Refining a nanobody against a Leptospira oligopeptidase A domain

The target is an oligopeptidase A N-terminal domain-containing protein from Leptospira, and the sequence used may represent a single domain of it. The site is a helical surface that mixes aromatic and aliphatic side chains with small polar ones. The binder is a nanobody (VHH) of 114 residues.

Target sequence: MLPEFKTDDPEGTKNSILKKIKKIREELPILLGKKERTYDRVIRPLNDLVQEMQIEFTVLAHLNSVKNSEQIQALYTEVLPEITAFYSDLGQNEELNLVYQEILKNENDT

Starting nanobody: QVQLVESGGGLVQAGGSLRLSCAASGSIANAELVGWYRQAPGKQRELVAAIIFEIGTYYADSVKGRFTLSRDNAKNTVYLQMNSLKPEDTAVYYCNVFLGGPYWGQGTQVTVSS

Backbone model:
């Protein structure tokens, strides 16, 4: 069953996105602390969590592009920097980069 | 896996313009983030501009109105048009693509003289 998005509750959508970002930030060190750091144990669970947040942001961004209300624009302007900061933090996370490199190294050795 | 090659950096007078390019070796159409970071000496790397989930566009407050991010999916290339450059824009600029994981270019130096 696909989740339904409430296009009539943009404030709730913003709050849900921010809550998911917080959850992902809390889960990331747990994922990175696993003994075997394979794609399926680290990267796939991380990507699944991120995808849940992505879907909600897509709805908010779409509403911002077609409805152009001051309320929706303000919410989008508030959320976009938080998502961007989240991805900036992921991209610069040294331990996550090492996990990815370990996965690629193992594939090249096979 | 994706390799990124930046070009277009250099020395420019304040008020001038530069256009940075980042060519990817494969498709970046589904990337979660495609963008440019910069790192000035003694400072942390900061996000300058990004396309988020193919639909959101972010600019740092310090560059809004002066920098324009664009992409050409057919060429797997990302561009950063930098206008009205200031000495404080001096930094190494890095292309970044987050596509199931982070990919970084080697960086290109931009130097803005007063």
């Amino acid at each position: 069953m696909l989740p339904e998005f409430k296009t009539d509750d943009p404030e709730g959508t913003k709050n849900s996105i921010l809550k998911k970002i917080k959850k992902i930030r809390e889960e990331l060190p747990i994922l990175l602390g696993k003994k075997e750091r394979t794609y399926d144990r680290v990267i796939r669970p991380l990507n699944d969590l991120v995808q849940e947040m992505q879907i909600e942001f897509t709805v908010l961004a779409h509403l911002n592009s077609v409805k152009n209300s001051e309320q929706i624009q303000a919410l989008y302007t508030e959320v976009l920097p938080e998502i961007t900061a989240f991805y900036s933090d992921l991209g610069q996370n040294e331990e996550l980069n090492l996990v990815y490199q370990e996965i690629l190294k193992n594939e090249n050795d096979t | 896996q994706v390799q990124l090659v930046e070009s277009g950096g250099g020395l420019v007078q304040a008020g001038g313009s530069l256009r940075l390019s980042c060519a990817a070796s494969g498709s970046i159409a589904n990337a979660e983030l495609v963008g440019w970071y910069r790192q000035a000496p003694g400072k942390q790397r900061e996000l300058v501009a990004a396309i988020i989930f193919e639909i959101g566009t972010y600019y740092a407050d310090s560059v809004k109105g002066r920098f324009t991010l664009s992409r050409d999916n057919a060429k797997n290339t990302v561009y950063l048009q930098m206008n009205s450059l200031k000495p404080e824009d001096t930094a190494v600029y890095y292309c970044n693509v987050f596509l199931g994981g982070p990919y970084w270019g080697q960086g290109t130096q931009v130097t803005v003289s007063s």

Residues are numbered sequentially along each chain, not by an antibody scheme. All structures and outcomes here come from computation, not experiment. Each candidate is made from, and compared with, the reference, meaning the best design so far. Target residues are always labelled as such, and all others belong to the nanobody.

1. Y58S changes a CDR2 tyrosine that rests against target T84. Its predicted effect on binding is essentially nil, and the reference stays. Serine still touches target T84, although F98 loses contact with target G91. The aromatic ring appears to be dispensable.

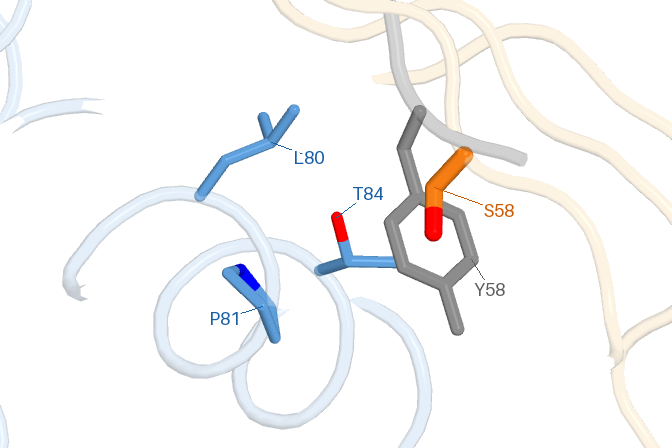
Y58S beside target L80, P81 and T84, with the old side chain in gray, the new one in orange and target residues in blue. These views use one predicted model apiece and draw its polar contacts as dashes; a bond that most other predictions lack is treated as absent in the text.

2. Y58D replaces the same tyrosine, next to target T84, with an acid. The predicted verdict is a greatly improved binder, which becomes the reference. Aspartate hydrogen-bonds to target T84 and also contacts target L80. Since serine brought no gain, the benefit probably comes from the carboxylate's fit beside the threonine and not simply from smaller size.

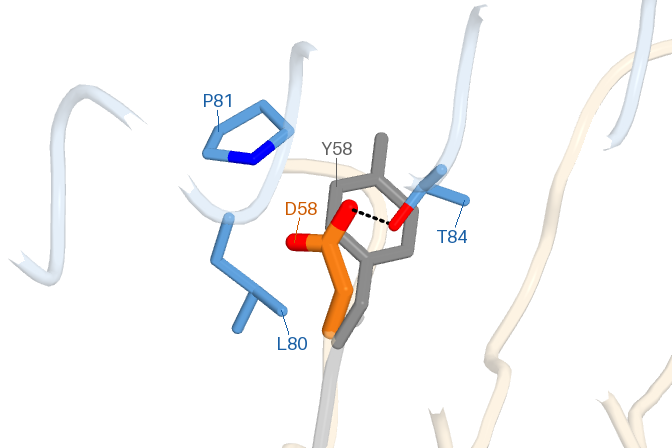
Y58D with target L80, P81 and T84.

3. E32F/L33W/G101F introduces aromatics at two CDR1 positions that contact target Y87 and at a CDR3 glycine that grazes target Y100. The model suggests much looser binding, and the reference is kept. No reliable complex emerges. The added bulk may crowd the interface, but no single change can be blamed.

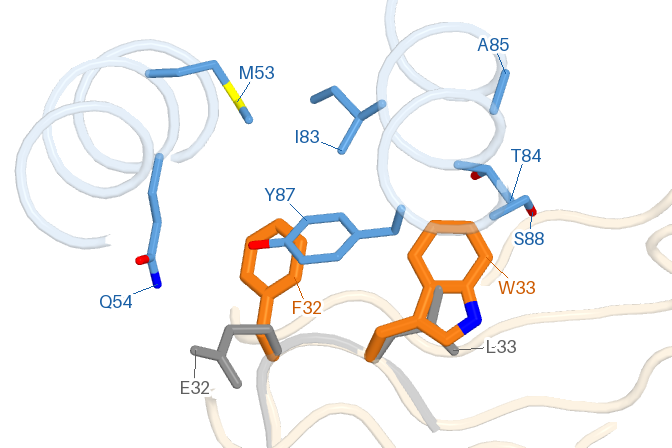
L33W and E32F laid onto the earlier pose, near target Q54, T84, Y87 and S88.

4. I55P changes a CDR2 isoleucine lying against target F57, T58 and A61. It is predicted to reduce binding sharply and is dropped. Proline only brushes target A61 and Y76, and F53 loses target M53. The ring probably lacks isoleucine's reach and may also distort the loop.

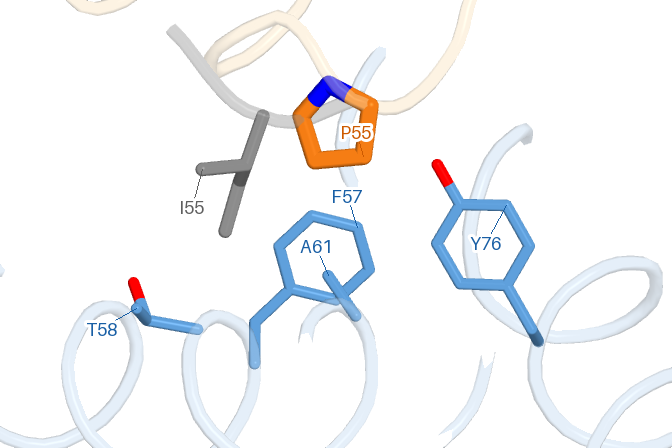
I55P with target F57, T58, A61 and Y76.

5. A50V/F98V/P102E alters three sites. A50 in CDR2 is just within reach of target T84, while in CDR3, F98 meets target Y87, L90 and G91, and P102 meets target G91 and Y100. The computed verdict is a severely impaired binder, which is set aside. Its placement on the target is uncertain. Loss of nonpolar CDR3 surface is a plausible cause, though the changes are not separated.

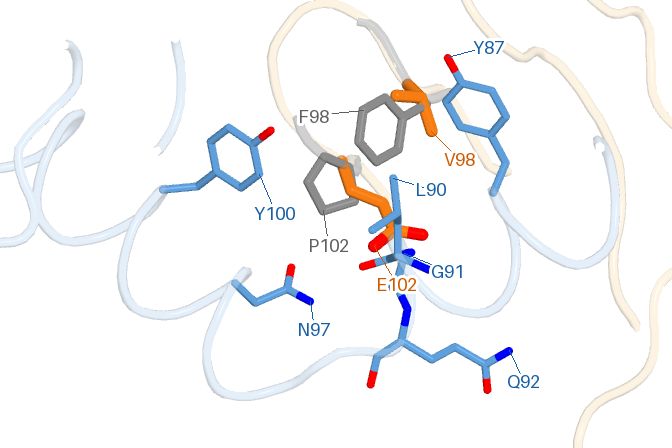
F98V and P102E laid onto the earlier pose, near target Y87, L90, G91 and Y100.

6. F98N changes only the phenylalanine that covers target Y87, L90 and G91. The modelled binding is far weaker, so F98 stays. Again, no dependable pose is found. A small polar amide is probably a poor substitute for a broad ring on this largely nonpolar patch.

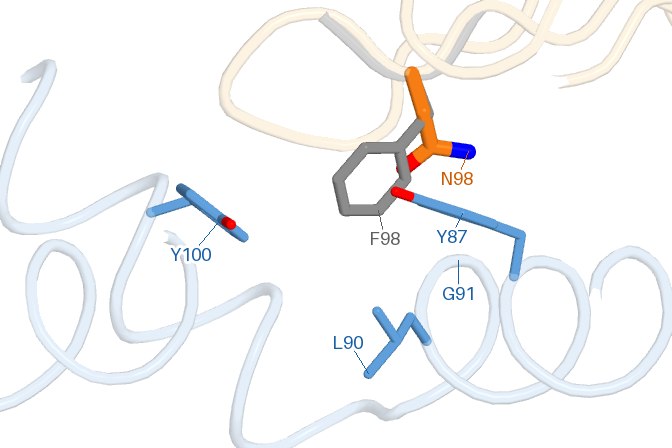
F98N laid onto the earlier pose, near target Y87, L90, G91 and Y100.

7. F53L changes a CDR2 ring that contacts target M53, Q54, F57, I83 and Y87. It is expected to reduce binding and is not retained. Leucine keeps only target Q54 and F57, and a new contact between Y103 and target L104 does not compensate. Hydrophobicity alone seems insufficient when the side chain no longer reaches toward target Y87.

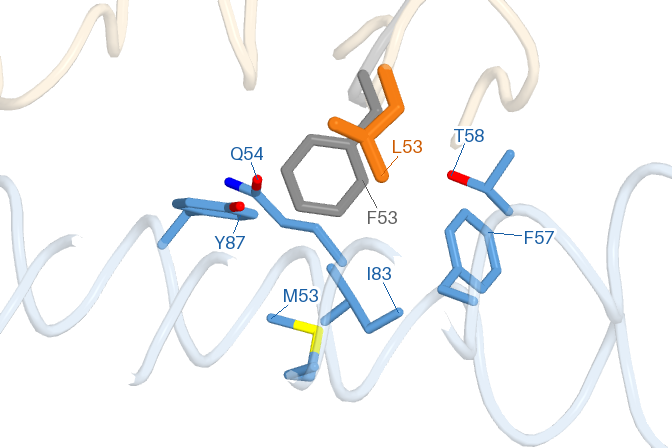
F53L with target M53, Q54, F57, I83 and Y87.

8. P102Y replaces the CDR3 proline that sits against target G91 and Y100. The prediction is an impaired binder, leaving the reference unchanged. Tyrosine keeps both contacts and adds target L90 and L96, so the contacts do not explain the loss. Proline's restraint on the loop backbone may matter more than extra surface.

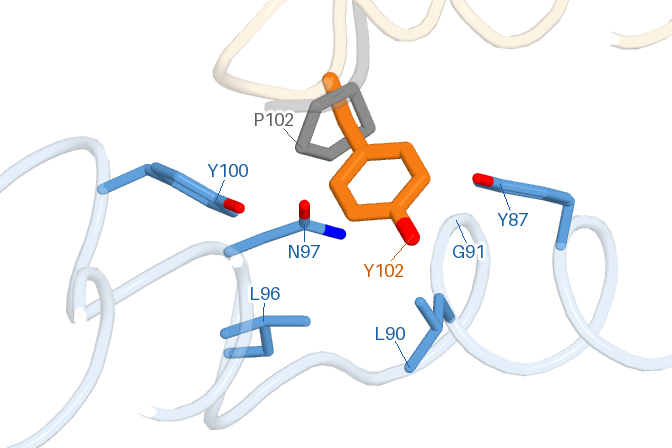
P102Y with target L90, G91, L96 and Y100.

9. D58I replaces the aspartate that touches target L80 and hydrogen-bonds to target T84. The model points to much looser binding, and D58 remains. The candidate has no well-defined docking position. Isoleucine offers no side-chain hydrogen bond, and its branching may fit poorly where tyrosine, serine and aspartate, all with polar groups, are accepted.

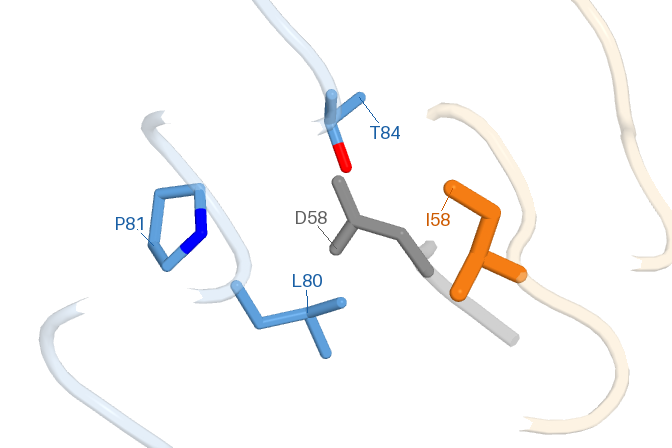
D58I with target L80, P81 and T84.

10. G56R adds a long, positive side chain at a CDR2 glycine that makes marginal contact with target Y76 and L80. The predicted effect is a large reduction in binding, and the change is discarded. The complex cannot be modelled with confidence. A charged group may be ill suited to these mostly nonpolar neighbours.

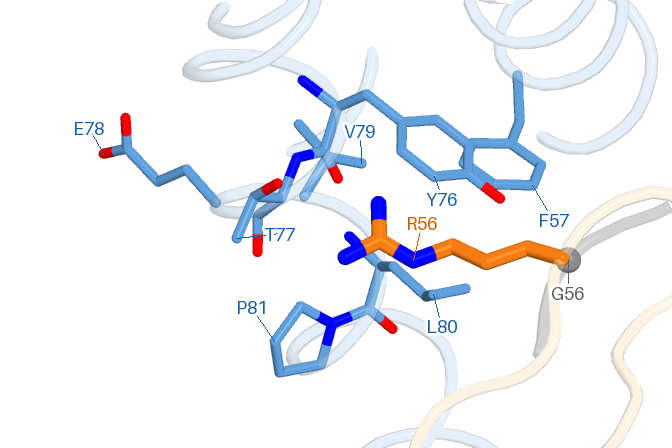
G56R laid onto the earlier pose, near target F57, Y76 and L80.

11. F53M puts a flexible chain in place of the ring that spans target M53, Q54, F57, I83 and Y87. The computed result is a poorer binder, and the reference stands. Methionine retains only target Q54 and F57, while I55 gains a backbone hydrogen bond to target Y76 but loses target T58. As with leucine, reduced coverage around target Y87 is a likely cause.

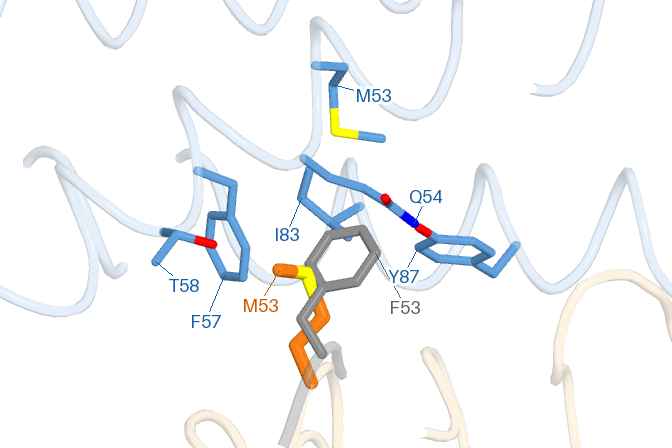
F53M with target M53, Q54, F57, I83 and Y87.

12. I55A/D58G/G100E removes the side chain of I55, which meets target F57, T58 and A61, down to a methyl, and deletes that of D58, which meets target L80 and T84. It also adds an acid at G100, whose backbone hydrogen-bonds to target Y100. Binding is predicted to loosen greatly, and the candidate is dropped. All three new residues make only glancing contacts. Y37 trades its hydrogen bond to target S88 for one to the backbone of target Y87, and W104 loses its bond to target G91. The weakening appears widespread and cannot be assigned to one change.

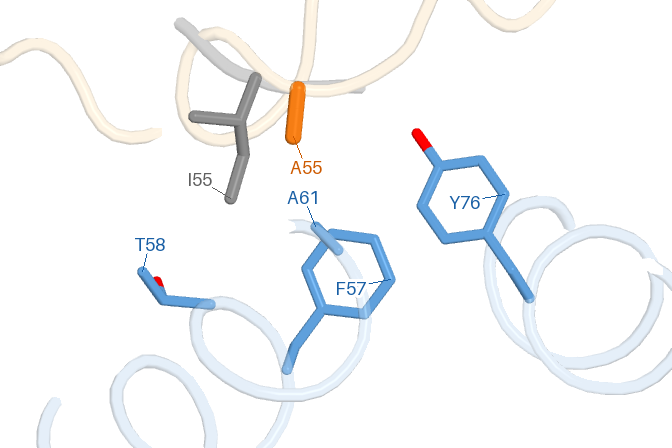
I55A with target F57, T58, A61 and Y76.

13. L33F changes the CDR1 leucine that lies against target Y87. It is predicted to improve binding and becomes the reference, with D58 carried along. Phenylalanine keeps that contact, plausibly offering the tyrosine a broader, flatter partner. Elsewhere, Y37 gains target Q92, P102 exchanges target G91 for target L96 and N97, and L47 leaves target T84, so a shift in seating may contribute.

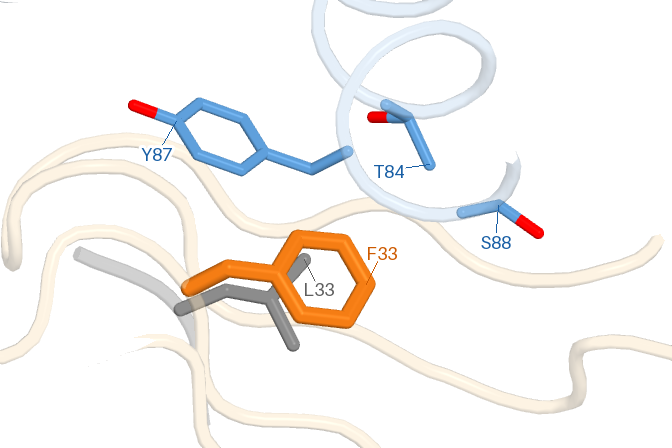
L33F with target T84, Y87 and S88.

14. P102A replaces the proline now contacting target L96, N97 and Y100. The predicted verdict is an impaired binder, so proline is kept. Alanine touches only target G91. Although F98 gains target Y100, Y103 loses both its hydrogen bond and its packing with that residue, and Y37 loses target Q92. With larger and smaller replacements both faring worse, proline probably helps to shape CDR3.

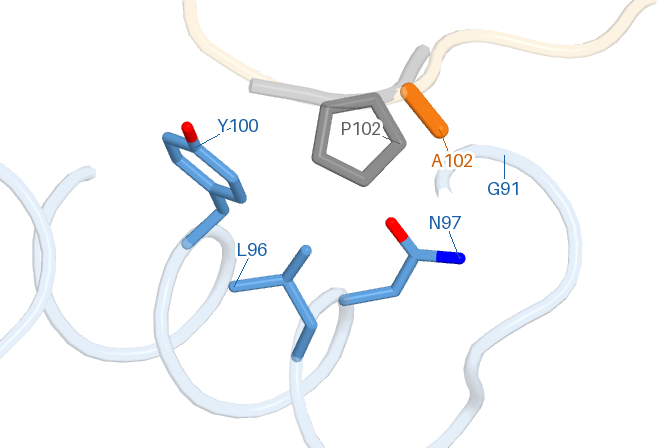
P102A with target G91, L96, N97 and Y100.

15. F33E puts an acid in place of the ring against target Y87. The model suggests far looser binding, and F33 stays. No trustworthy pose results. The order of phenylalanine, then leucine, then glutamate suggests that this position needs nonpolar surface.

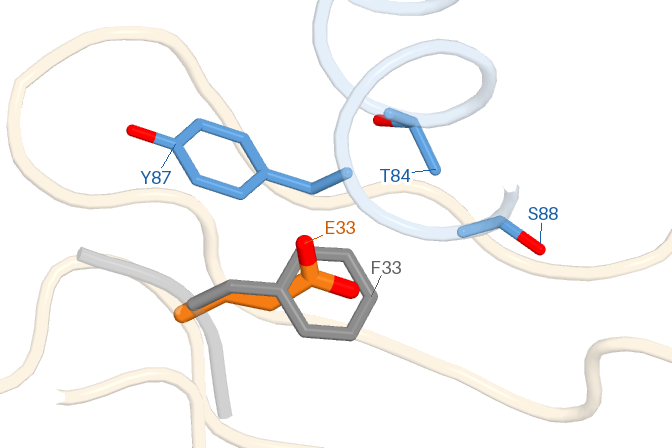
F33E laid onto the earlier pose, near target T84, Y87 and S88.

16. I52V/G56Y/F98L changes I52 in CDR2, which contacts target T84, G56, which skims target Y76 and L80, and F98, which contacts target Y87 and L90. Predicted binding falls steeply, and the reference is unchanged. V52 moves to target Y87, Y56 rests on target L80, and L98 keeps target Y87 but loses target L90. D58 also loses its hydrogen bond, F53 loses target M53, and I55 loses target F57. Removal of the F98 ring is a reasonable suspect given candidate 6, but it is not isolated here.

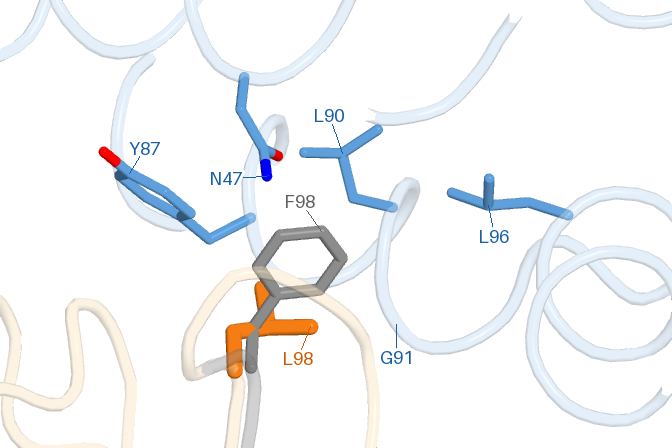
F98L with target Y87, L90, G91 and L96.

17. I52V/F53I/G56Y again changes I52, beside target T84, and G56, near target Y76 and L80, this time together with F53, which contacts target M53, Q54, F57 and Y87. The prediction is an improved binder, and it becomes the reference. V52 touches target T84 and Y87, and Y56 lies against target L80. I53 holds target Q54, F57 and Y87, the last of which leucine and methionine lost. P102 regains target G91, while D58 loses its hydrogen bond, which is therefore not essential in this setting. The CDR2 changes probably repack the surface together, and none can take sole credit. The contrast with candidate 16 fits a need for F98, although the two also differ at position 53.

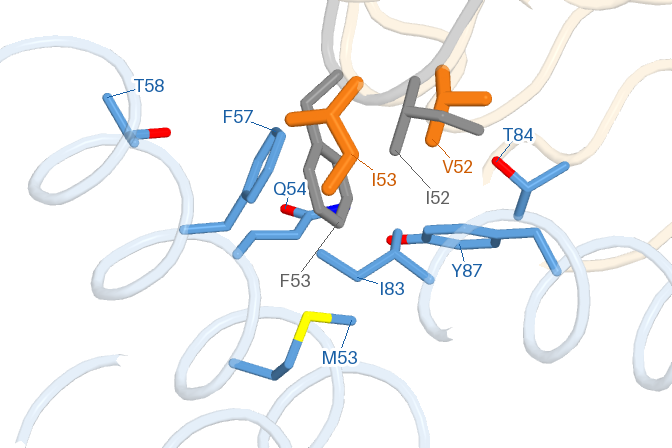
F53I and I52V with target Q54, F57, T84 and Y87.

The best design overall is candidate 17, which carries L33F/I52V/F53I/G56Y/Y58D. It is predicted to bind far better than the starting nanobody, and its interface is modelled with confidence.

Final nanobody: QVQLVESGGGLVQAGGSLRLSCAASGSIANAEFVGWYRQAPGKQRELVAAIVIEIYTDYADSVKGRFTLSRDNAKNTVYLQMNSLKPEDTAVYYCNVFLGGPYWGQGTQVTVSS

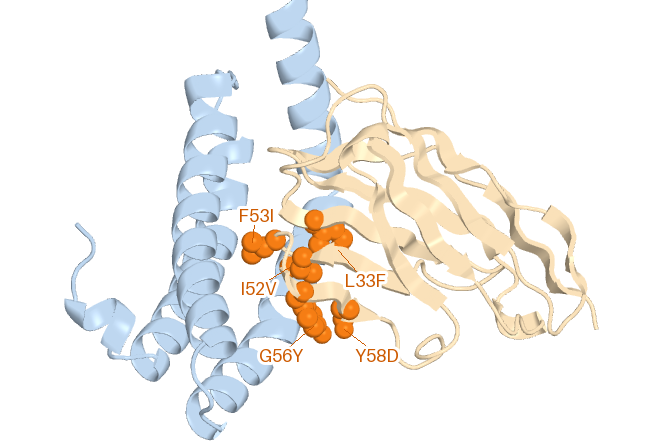
The final complex, with the target in pale blue, the nanobody in pale orange and the side chains that differ from the start as orange spheres.

The predictions favor a binder that surrounds target Y87 with nonpolar side chains. Phenylalanine is preferred at positions 33 and 98, the latter also reaching target L90. In CDR2, they favor isoleucine at 55 against target F57 and A61, and a hydrophobic residue at 53 that spans target Q54, F57 and Y87. Phenylalanine can do this, as can isoleucine when accompanied by V52 and by Y56 on target L80. Aspartate is the best residue tried at 58, beside target T84.

At the other end of the site, the predictions favor proline at 102, against target G91, L96, N97 and Y100. Hydrogen bonds from Y37 to target S88, Y103 to target Y100, and W104 to target G91 and N97 complete the modelled interface, along with bonds from the CDR3 backbone to target N47 and Y100. Of these residues, Y37, Y103 and W104 are never varied, so their importance is untested. The predictions argue against an acid at 33, a small polar residue at 98, proline at 55, arginine at 56, isoleucine at 58, leucine or methionine alone at 53, and replacement of P102, even by a residue that touches more of the target.